# Editing a minibinder against an Acinetobacter SMI1/KNR4 family protein

Target sequence: MSKIQKLLLNLKMINESDVSNEQILHKVGNNTLKIKTLDGGLRNLSPMLVERFNFVGKWEDAFLLQTWLSLDEINNHQNIEHLVENINLRIENWDFVPPATVGFSKISIFGFDPFDTNETYLEWVAGYEEPRIWVFFDGNYHMFKNLERFLMYTVAELNKDDL

Starting binder sequence: SSDEAERERIAKKLKARSKLFLRKKEARGREDDEVLNSLYAEFERYFDAGDYSKAALVLIRLYARLRQ

Co-folded model of the target and the binder:
Amino acid sequence: MSKIQKLLLNLKMINESDVSNEQILHKVGNNTLKIKTLDGGLRNLSPMLVERFNFVGKWEDAFLLQTWLSLDEINNHQNIEHLVENINLRIENWDFVPPATVGFSKISIFGFDPFDTNETYLEWVAGYEEPRIWVFFDGNYHMFKNLERFLMYTVAELNKDDL
Amino acid sequence: SSDEAERERIAKKLKARSKLFLRKKEARGREDDEVLNSLYAEFERYFDAGDYSKAALVLIRLYARLRQ
């Protein structure tokens, strides 16, 4: 089991022990090696993200009341009316932070709280295989240099000050 | 295993999250905010009509505005 999948399993177990968490882990879908950006472009899936999408598909209530989208949802978001509406609504509420400052060709949606403005985005950076992870919740935002660091934070193996 | 069961689950979550919104609105002293009150009425219309997708979008707008 990869380090990424061990961290994901730890998060699942943490959620199982939390009586207020109502997580639902959906079946792994099609395992394409591409991921779509907000402008409709395609990028190579990173090694860490391959491990994430091989572990579970859509993951409801995964972290901070957010649903983490399946790869199929991310890659077909423009054809899913409620996702298009949801993404457009969130874009209206962005300001001078990513993704507003970076550009839609460099951003992929990762997950969101279906009932609030809490979201998670991937930022693709030239010269780096692994994207940055941006997490937005309760009016705050945090950046993690890659998925491993973000997942270490979700399982309390890394506090936000050690990014 | 049915769409009806999934719709009931979503409705329960929407109701719980709208109650949380109302508590936060009260805690912030926003009881007389006309824009929030109008948006909340719009949420209730979509919820009562069973349009949970639209109701959820309005609830997001409510939270976004509450933080402004």
């Amino acid at each position: 089991m990869s380090k990424i999948q061990k961290l994901l399993l730890n998060l699942k177990m943490i959620n199982e022990s939390d009586v207020s968490n109502e997580q639902i882990l959906h079946k792994v879908g099609n395992n394409t090696l591409k991921i779509k950006t907000l402008d409709g472009g395609l990028r190579n899936l990173s090694p860490m993200l391959v491990e994430r999408f091989n572990f579970v598909g859509k993951w409801e209530d995964a972290f901070l009341l957010q649903t983490w989208l399946s790869l199929d949802e991310i890659n077909n978001h423009q054809n899913i009316e409620h996702l298009v509406e949801n993404i457009n609504l969130r874009i209206e509420n962005w300001d001078f932070v990513p993704p507003a400052t970076v550009g839609f060709s460099k951003i992929s949606i990762f997950g969101f709280d279906p009932f609030d403005t809490n979201e998670t985005y991937l930022e693709w950076v030239a010269g780096y295989e692994e994207p940055r992870i941006w997490v937005f919740f309760d009016g705050n935002y945090h950046m993690f240099k890659n998925l491993e660091r973000f997942l270490m934070y979700t399982v309390a193996e890394l506090n936000k000050d050690d990014l | 295993s049915s769409d009806e069961a999934e719709r009931e689950r979503i409705a329960k979550k929407l109701k719980a999250r709208s109650k949380l919104f109302l508590r936060k609105k009260e805690a912030r002293g926003r009881e007389d905010d006309e824009v929030l009150n109008s948006l909340y009425a719009e949420f209730e219309r979509y919820f009562d009509a069973g349009d949970y997708s639209k109701a959820a979008l309005v609830l997001i707008r409510l939270y976004a505005r509450l933080r402004q």

The site on this SMI1/KNR4 family protein comprised a loop from Asp113 to Thr117, a helical surface including Glu85, Asn86 and Leu89, and strand residues such as Ile24 and Glu60. The 68-residue binder met it with helices 1 and 3. All structures and effects reported here came from a structure prediction model, and real binding may differ.

Each step made one edit to the baseline, the best design up to that point. An edit was carried forward only if it improved on that baseline.

## Step 1: R61Q

R61Q was predicted to weaken binding. Arg61, on binder helix 3, had packed against target Leu89 and formed a salt bridge with target Glu92. Glutamine kept the packing but had no charge to pair with the glutamate, which probably accounted for the loss.

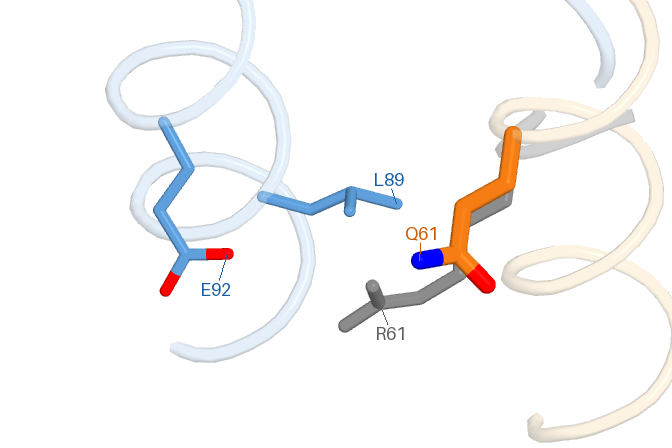
R61Q beside target Leu89 and Glu92, with the old side chain in gray, the new one in orange and target residues in blue. Each close-up shows one of several predicted models, with close polar atoms joined by dashes; the text goes by what most predictions agree on, which may be fewer bonds.

## Step 2: R61I

The predicted effect of R61I was strongly negative. Isoleucine also retained target Leu89 and gave up the Glu92 bridge, while binder Arg9 slipped off target Ile24. A branched, nonpolar side chain may have suited this partly charged spot even less than glutamine.

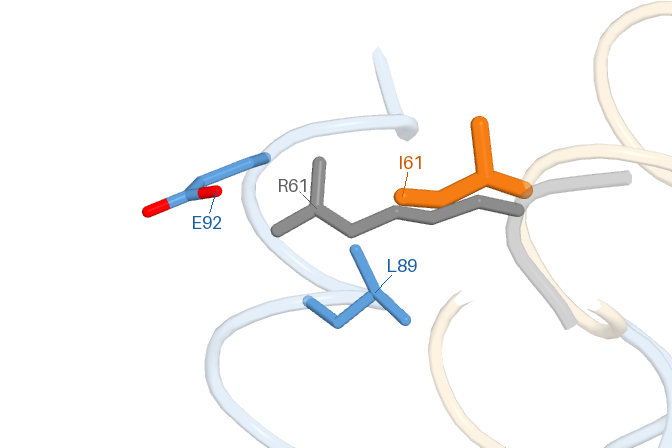
R61I with target Leu89 and Glu92.

## Step 3: R9E

R9E made the design far less likely to bind, by the model. Arg9, on binder helix 1, had rested on target Ile24 and paired with target Glu60. The edited binder had no reliable placement, so its contacts could not be read, but repulsion between the new glutamate and Glu60 was a plausible cause.

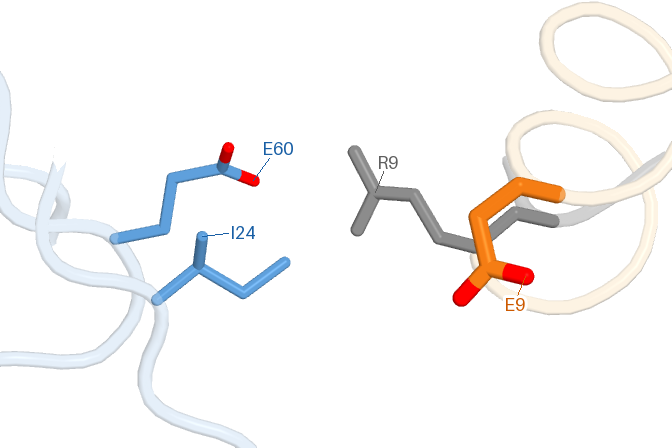
R9E with target Ile24 and Glu60.

## Step 4: K13E

K13E was expected to reduce affinity sharply. Like the lysine before it, the helix 1 glutamate lay against target Phe115, but it brought a negative charge close to target Glu22. The bridge from binder Lys54 to target Glu85 and some helix 3 packing also disappeared, suggesting that local repulsion had shifted the wider interface.

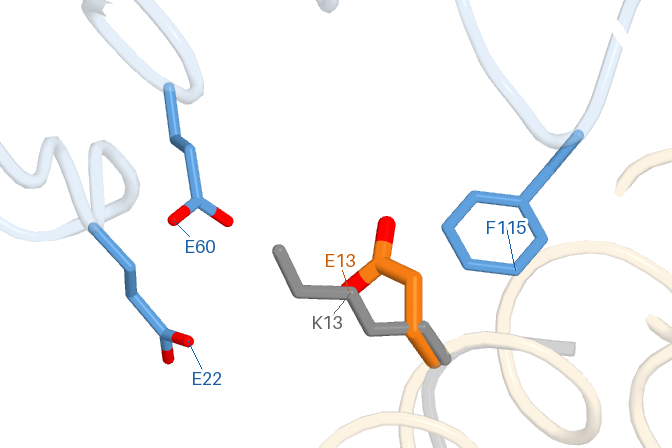
K13E with target Glu22, Glu60 and Phe115.

## Step 5: L14Y

L14Y was predicted to destabilize the complex severely. Leu14, on binder helix 1, had packed against target Phe115, and with tyrosine the model could not settle on a bound arrangement. The ring's bulk or its polar hydroxyl might have been responsible; this step could not distinguish them.

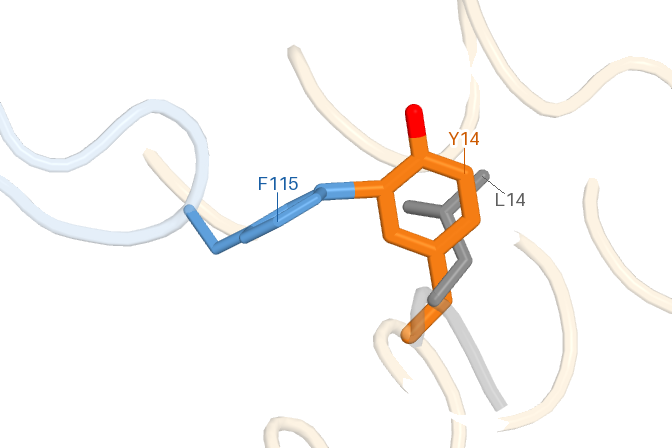
L14Y with target Phe115.

## Step 6: L57F

For L57F, the predicted effect was large and negative. Leu57, on binder helix 3, had fitted against target Glu85, Asn86 and Leu89, whereas phenylalanine reached His82 and kept only Glu85 of the former partners. Binder Ile60 lost target Leu89 too, and the Lys54 bridge broke. The rigid ring seemed to fit poorly against the target helix.

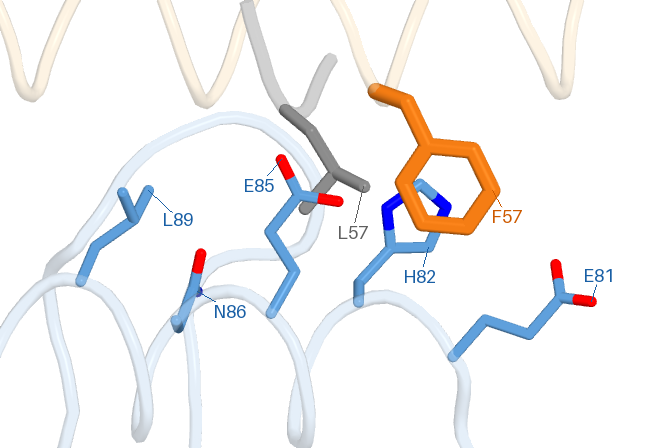
L57F with target His82, Glu85, Asn86 and Leu89.

## Step 7: A64Y

A64Y was predicted to strengthen binding, and it entered the baseline. Ala64, on binder helix 3, had only grazed target Asn93 and Thr117, while tyrosine packed against both. Its ring probably filled unused space between the target's helix and loop, with the hydroxyl suiting these polar surroundings. The gain came despite binder Arg67 losing its bridge to target Asp116.

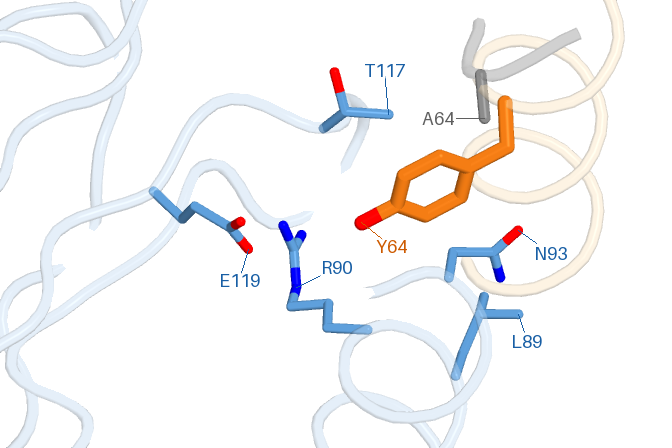
A64Y with target Leu89, Arg90, Asn93, Thr117 and Glu119.

## Step 8: R67V

R67V left predicted affinity about where it was, so Arg67 stayed. In the new baseline, this residue at the end of binder helix 3 had paired with target Asp95, hydrogen-bonded to Thr117 and leaned on Phe136. Valine made no lasting target contact, which suggested that these peripheral interactions added little.

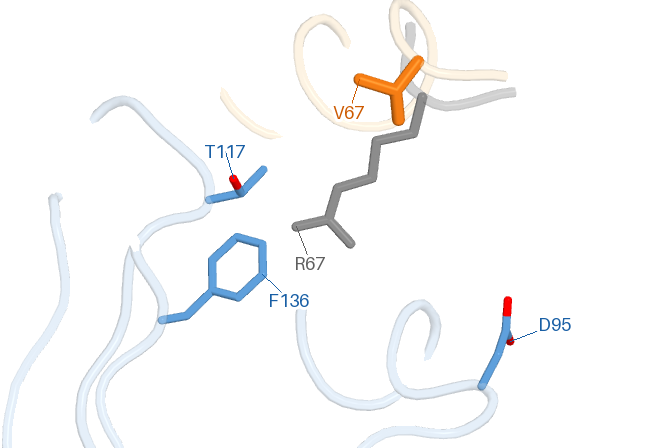
R67V with target Asp95, Thr117 and Phe136.

## Step 9: Y64P

Y64P was predicted to weaken binding greatly. Proline still touched target Thr117 but lost the tyrosine's packing on Asn93, and binder Lys13 and Lys54 lost their salt bridges. Proline lacks the backbone amide hydrogen that a helix relies on, so it may also have distorted helix 3.

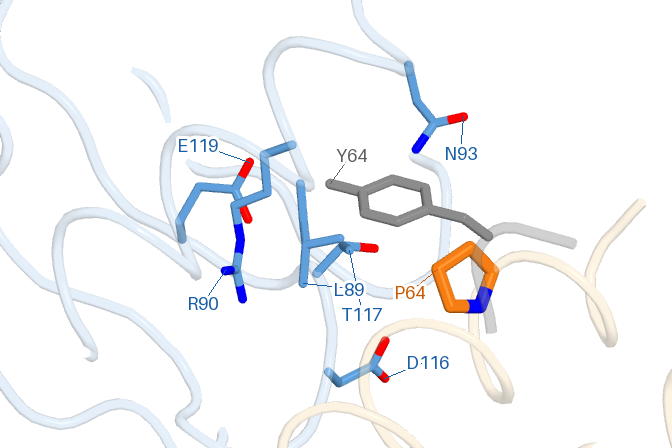
Y64P with target Leu89, Arg90, Asn93 and Thr117.

## Step 10: L59Y

With L59Y, binding became much less likely, by the model. Leu59, on binder helix 3, had only brushed target Phe115, and the tyrosine variant gave no trustworthy pose. So light a contact did not explain the result, although a larger ring could have crowded Phe115 or the binder's own core.

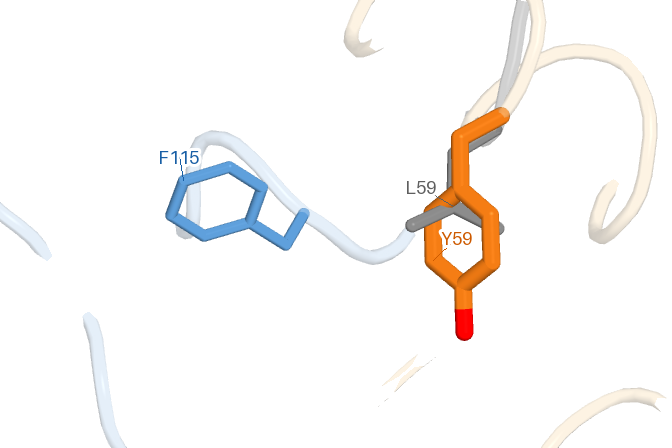
L59Y with target Phe115.

## Step 11: Y63N

Y63N was expected to enhance affinity and joined A64Y in the baseline. Tyr63, on binder helix 3, had packed against target Asp116. Asparagine kept that contact and added a hydrogen bond to the backbone of target Phe115.

Binder Lys24 also gained a bridge to target Asp116, and binder Leu59 settled onto Phe115, though binder Lys13 lost its bridge to target Glu22. The short amide appeared to suit the loop's exposed backbone and to let its neighbours approach more closely.

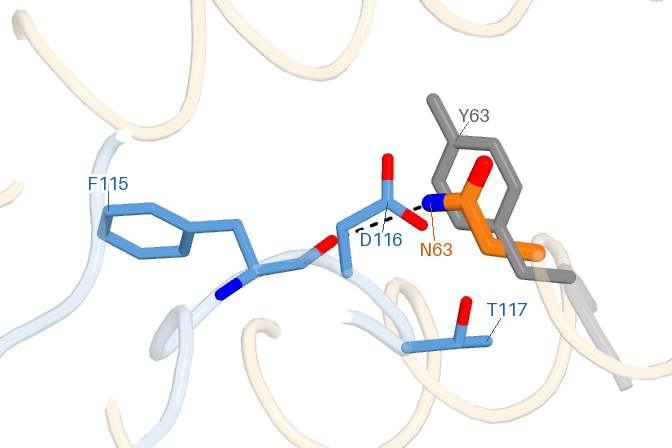
Y63N with target Phe115, Asp116 and Thr117.

## Step 12: Y64D

Y64D was predicted to destabilize the complex. Tyr64 had by then covered target Arg90, Asn93 and Thr117; aspartate touched Leu89 and Thr117 and hydrogen-bonded to Asn93. Binder Arg17 and Lys54 lost bridges to target Asp116 and Glu85, respectively. The new hydrogen bond apparently could not make up for those losses and the missing ring.

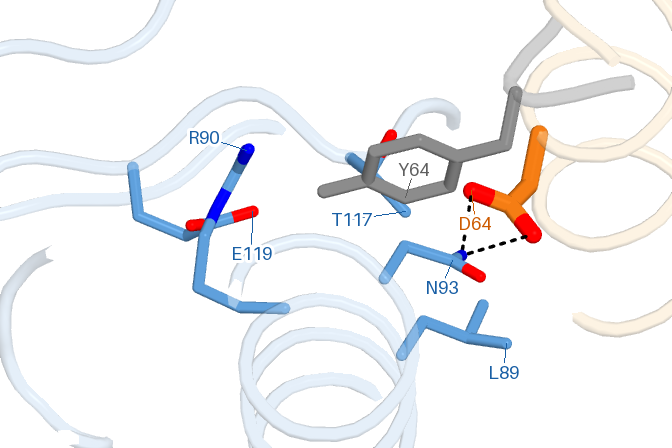
Y64D with target Leu89, Arg90, Asn93 and Thr117.

## Step 13: I60V

The predicted effect of I60V was essentially neutral, and the edit was not kept. Ile60, on binder helix 3, had spanned target Leu89, Pro114, Phe115 and Asp116. The shorter valine held all but Pro114, while binder Leu57 gained contact with Leu89. Either branched hydrophobic residue seemed adequate here.

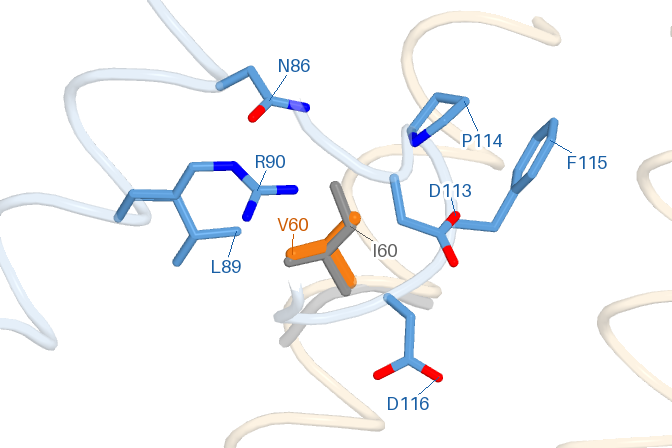
I60V with target Leu89, Pro114, Phe115 and Asp116.

## Step 14: K13R

K13R brought no clear change in predicted binding, and lysine was retained. Binder Lys13 had packed against target Glu22 and Phe115; arginine kept Phe115 and formed salt bridges with Glu22 and Glu60. The contacts did not show why these added no benefit. Taken with K13E, the result suggested that avoiding a negative charge mattered more than adding bridges.

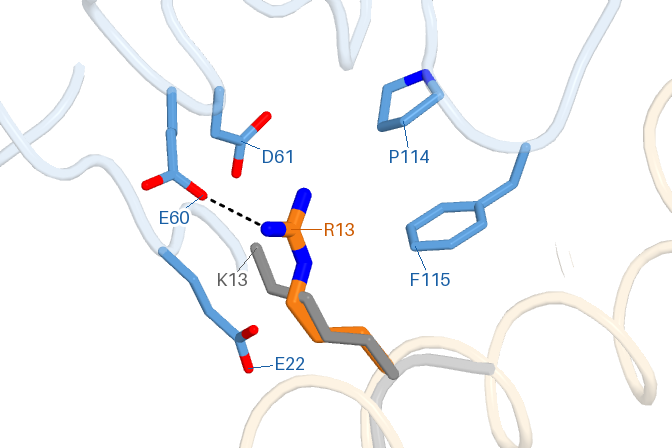
K13R with target Glu22, Glu60 and Phe115.

## Step 15: R17L

R17L was expected to lower affinity substantially. Arg17, on binder helix 1, had lain against target Phe115 while bridging to Asp113 and Asp116. Leucine preserved only the packing, and binder Arg9 also left target Ile24 and Glu60. Arginine's charge probably anchored helix 1 to the acidic loop.

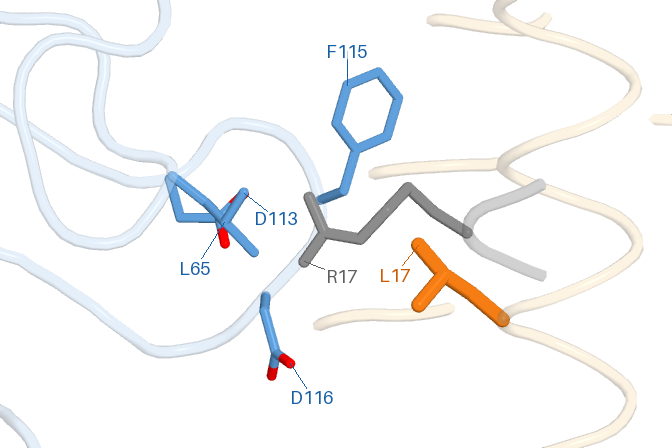
R17L with target Asp113, Phe115 and Asp116.

## Step 16: L14F

After L14F, the design was about as likely to bind as before, by the model, so Leu14 remained. Phenylalanine packed on target Phe115 as leucine had, although binder Ala56 lost that contact. Tolerance of this ring pointed to the hydroxyl as the difficulty in L14Y, but that edit had been made on an earlier baseline.

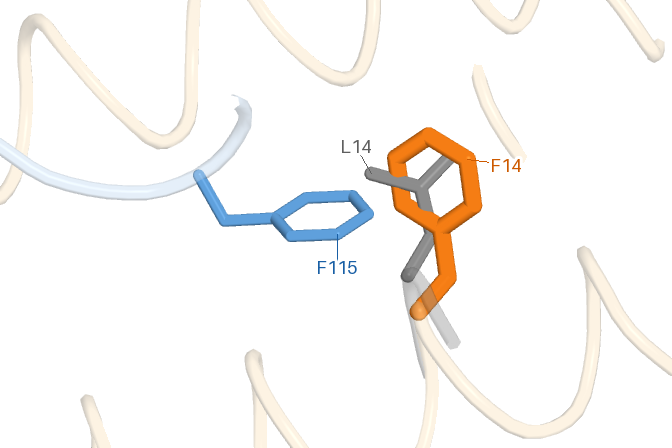
L14F with target Phe115.

## Step 17: R67W

R67W was predicted to leave the complex's stability roughly unchanged and was set aside. In this baseline, binder Arg67 had only packed on target Phe136, and tryptophan lay on Asp138 and Gly139 instead. Trading one contact at the rim for another seemed to matter little.

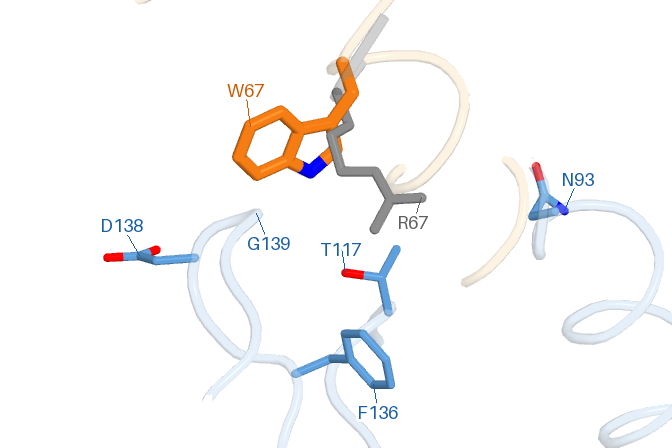
R67W with target Phe136, Asp138 and Gly139.

## Step 18: R67A

Predicted affinity hardly moved with R67A, and the baseline stood. Alanine gave up the arginine's contact with target Phe136 and found no stable replacement. Alongside valine and tryptophan, it indicated that binder position 67 contributed little, whatever the side chain's size.

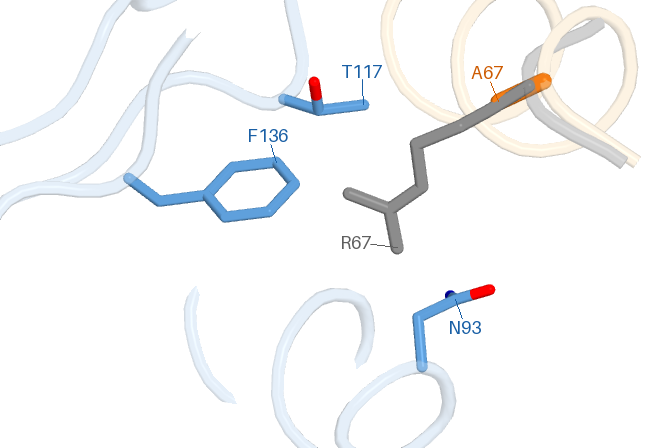
R67A with target Asn93, Thr117 and Phe136.

## Step 19: L57M

L57M neither strengthened nor weakened predicted binding appreciably, so it was not carried forward. Methionine kept the leucine's packing on target Glu85 and Asn86 and also reached Leu89. Its flexible chain could presumably follow the helical surface in a way that phenylalanine's ring had not.

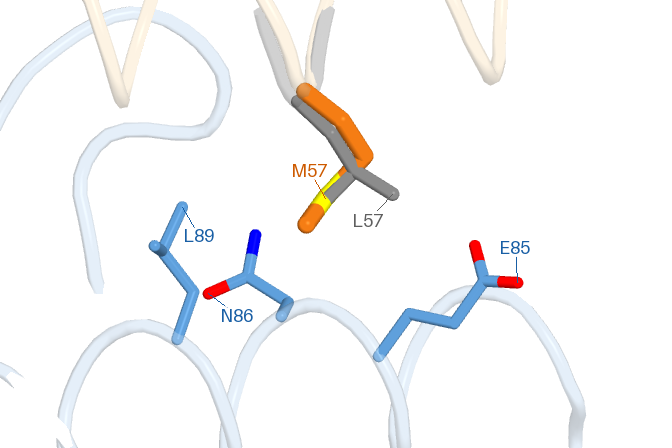
L57M with target Glu85, Asn86 and Leu89.

## The final design and what the target wants

The best design was the one from step 11, carrying Y63N and A64Y. It was predicted to bind far better than the start, and its interface was modelled with confidence.

Final binder sequence: SSDEAERERIAKKLKARSKLFLRKKEARGREDDEVLNSLYAEFERYFDAGDYSKAALVLIRLNYRLRQ

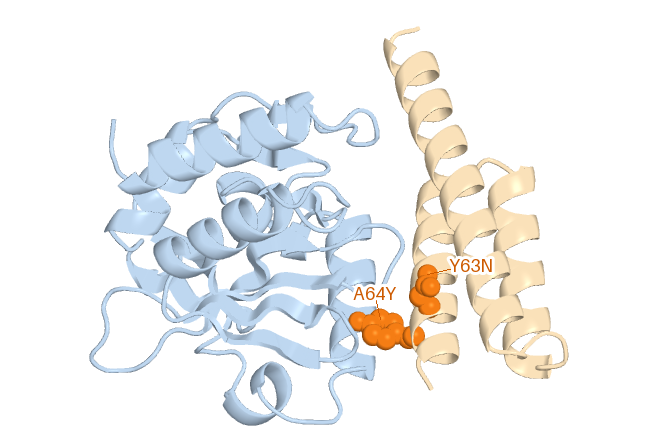
The whole final complex, with the target in pale blue, the binder in pale orange and the side chains that differ from the start as orange spheres.

The predictions favored enclosing target Phe115 with nonpolar surface, supplied by binder Leu14, Ala56, Leu59 and Ile60 and the long stems of Lys13 and Arg17. Phenylalanine was tolerated at 14 and valine at 60, but tyrosine at 14 or 59 was strongly disfavored. Against the target helix, position 57 suited leucine or methionine and not phenylalanine.

Around that core, the model preferred positive charges facing the target's acids: binder Arg9 toward Glu60, lysine or arginine at 13 near Glu22, and Arg17 toward Asp113 and Asp116. Glutamate at 9 or 13 and leucine at 17 were changes to avoid. Arginine at 61 also outperformed glutamine and isoleucine in the starting design, although its bridge to target Glu92 was absent from the final interface.

Near the end of helix 3, where position 67 accepted varied side chains, the predictions favored a small amide at 63 to hydrogen-bond with the target loop's backbone. At 64 they favored tyrosine, packed against target Arg90, Asn93 and Thr117, over alanine, aspartate and especially proline.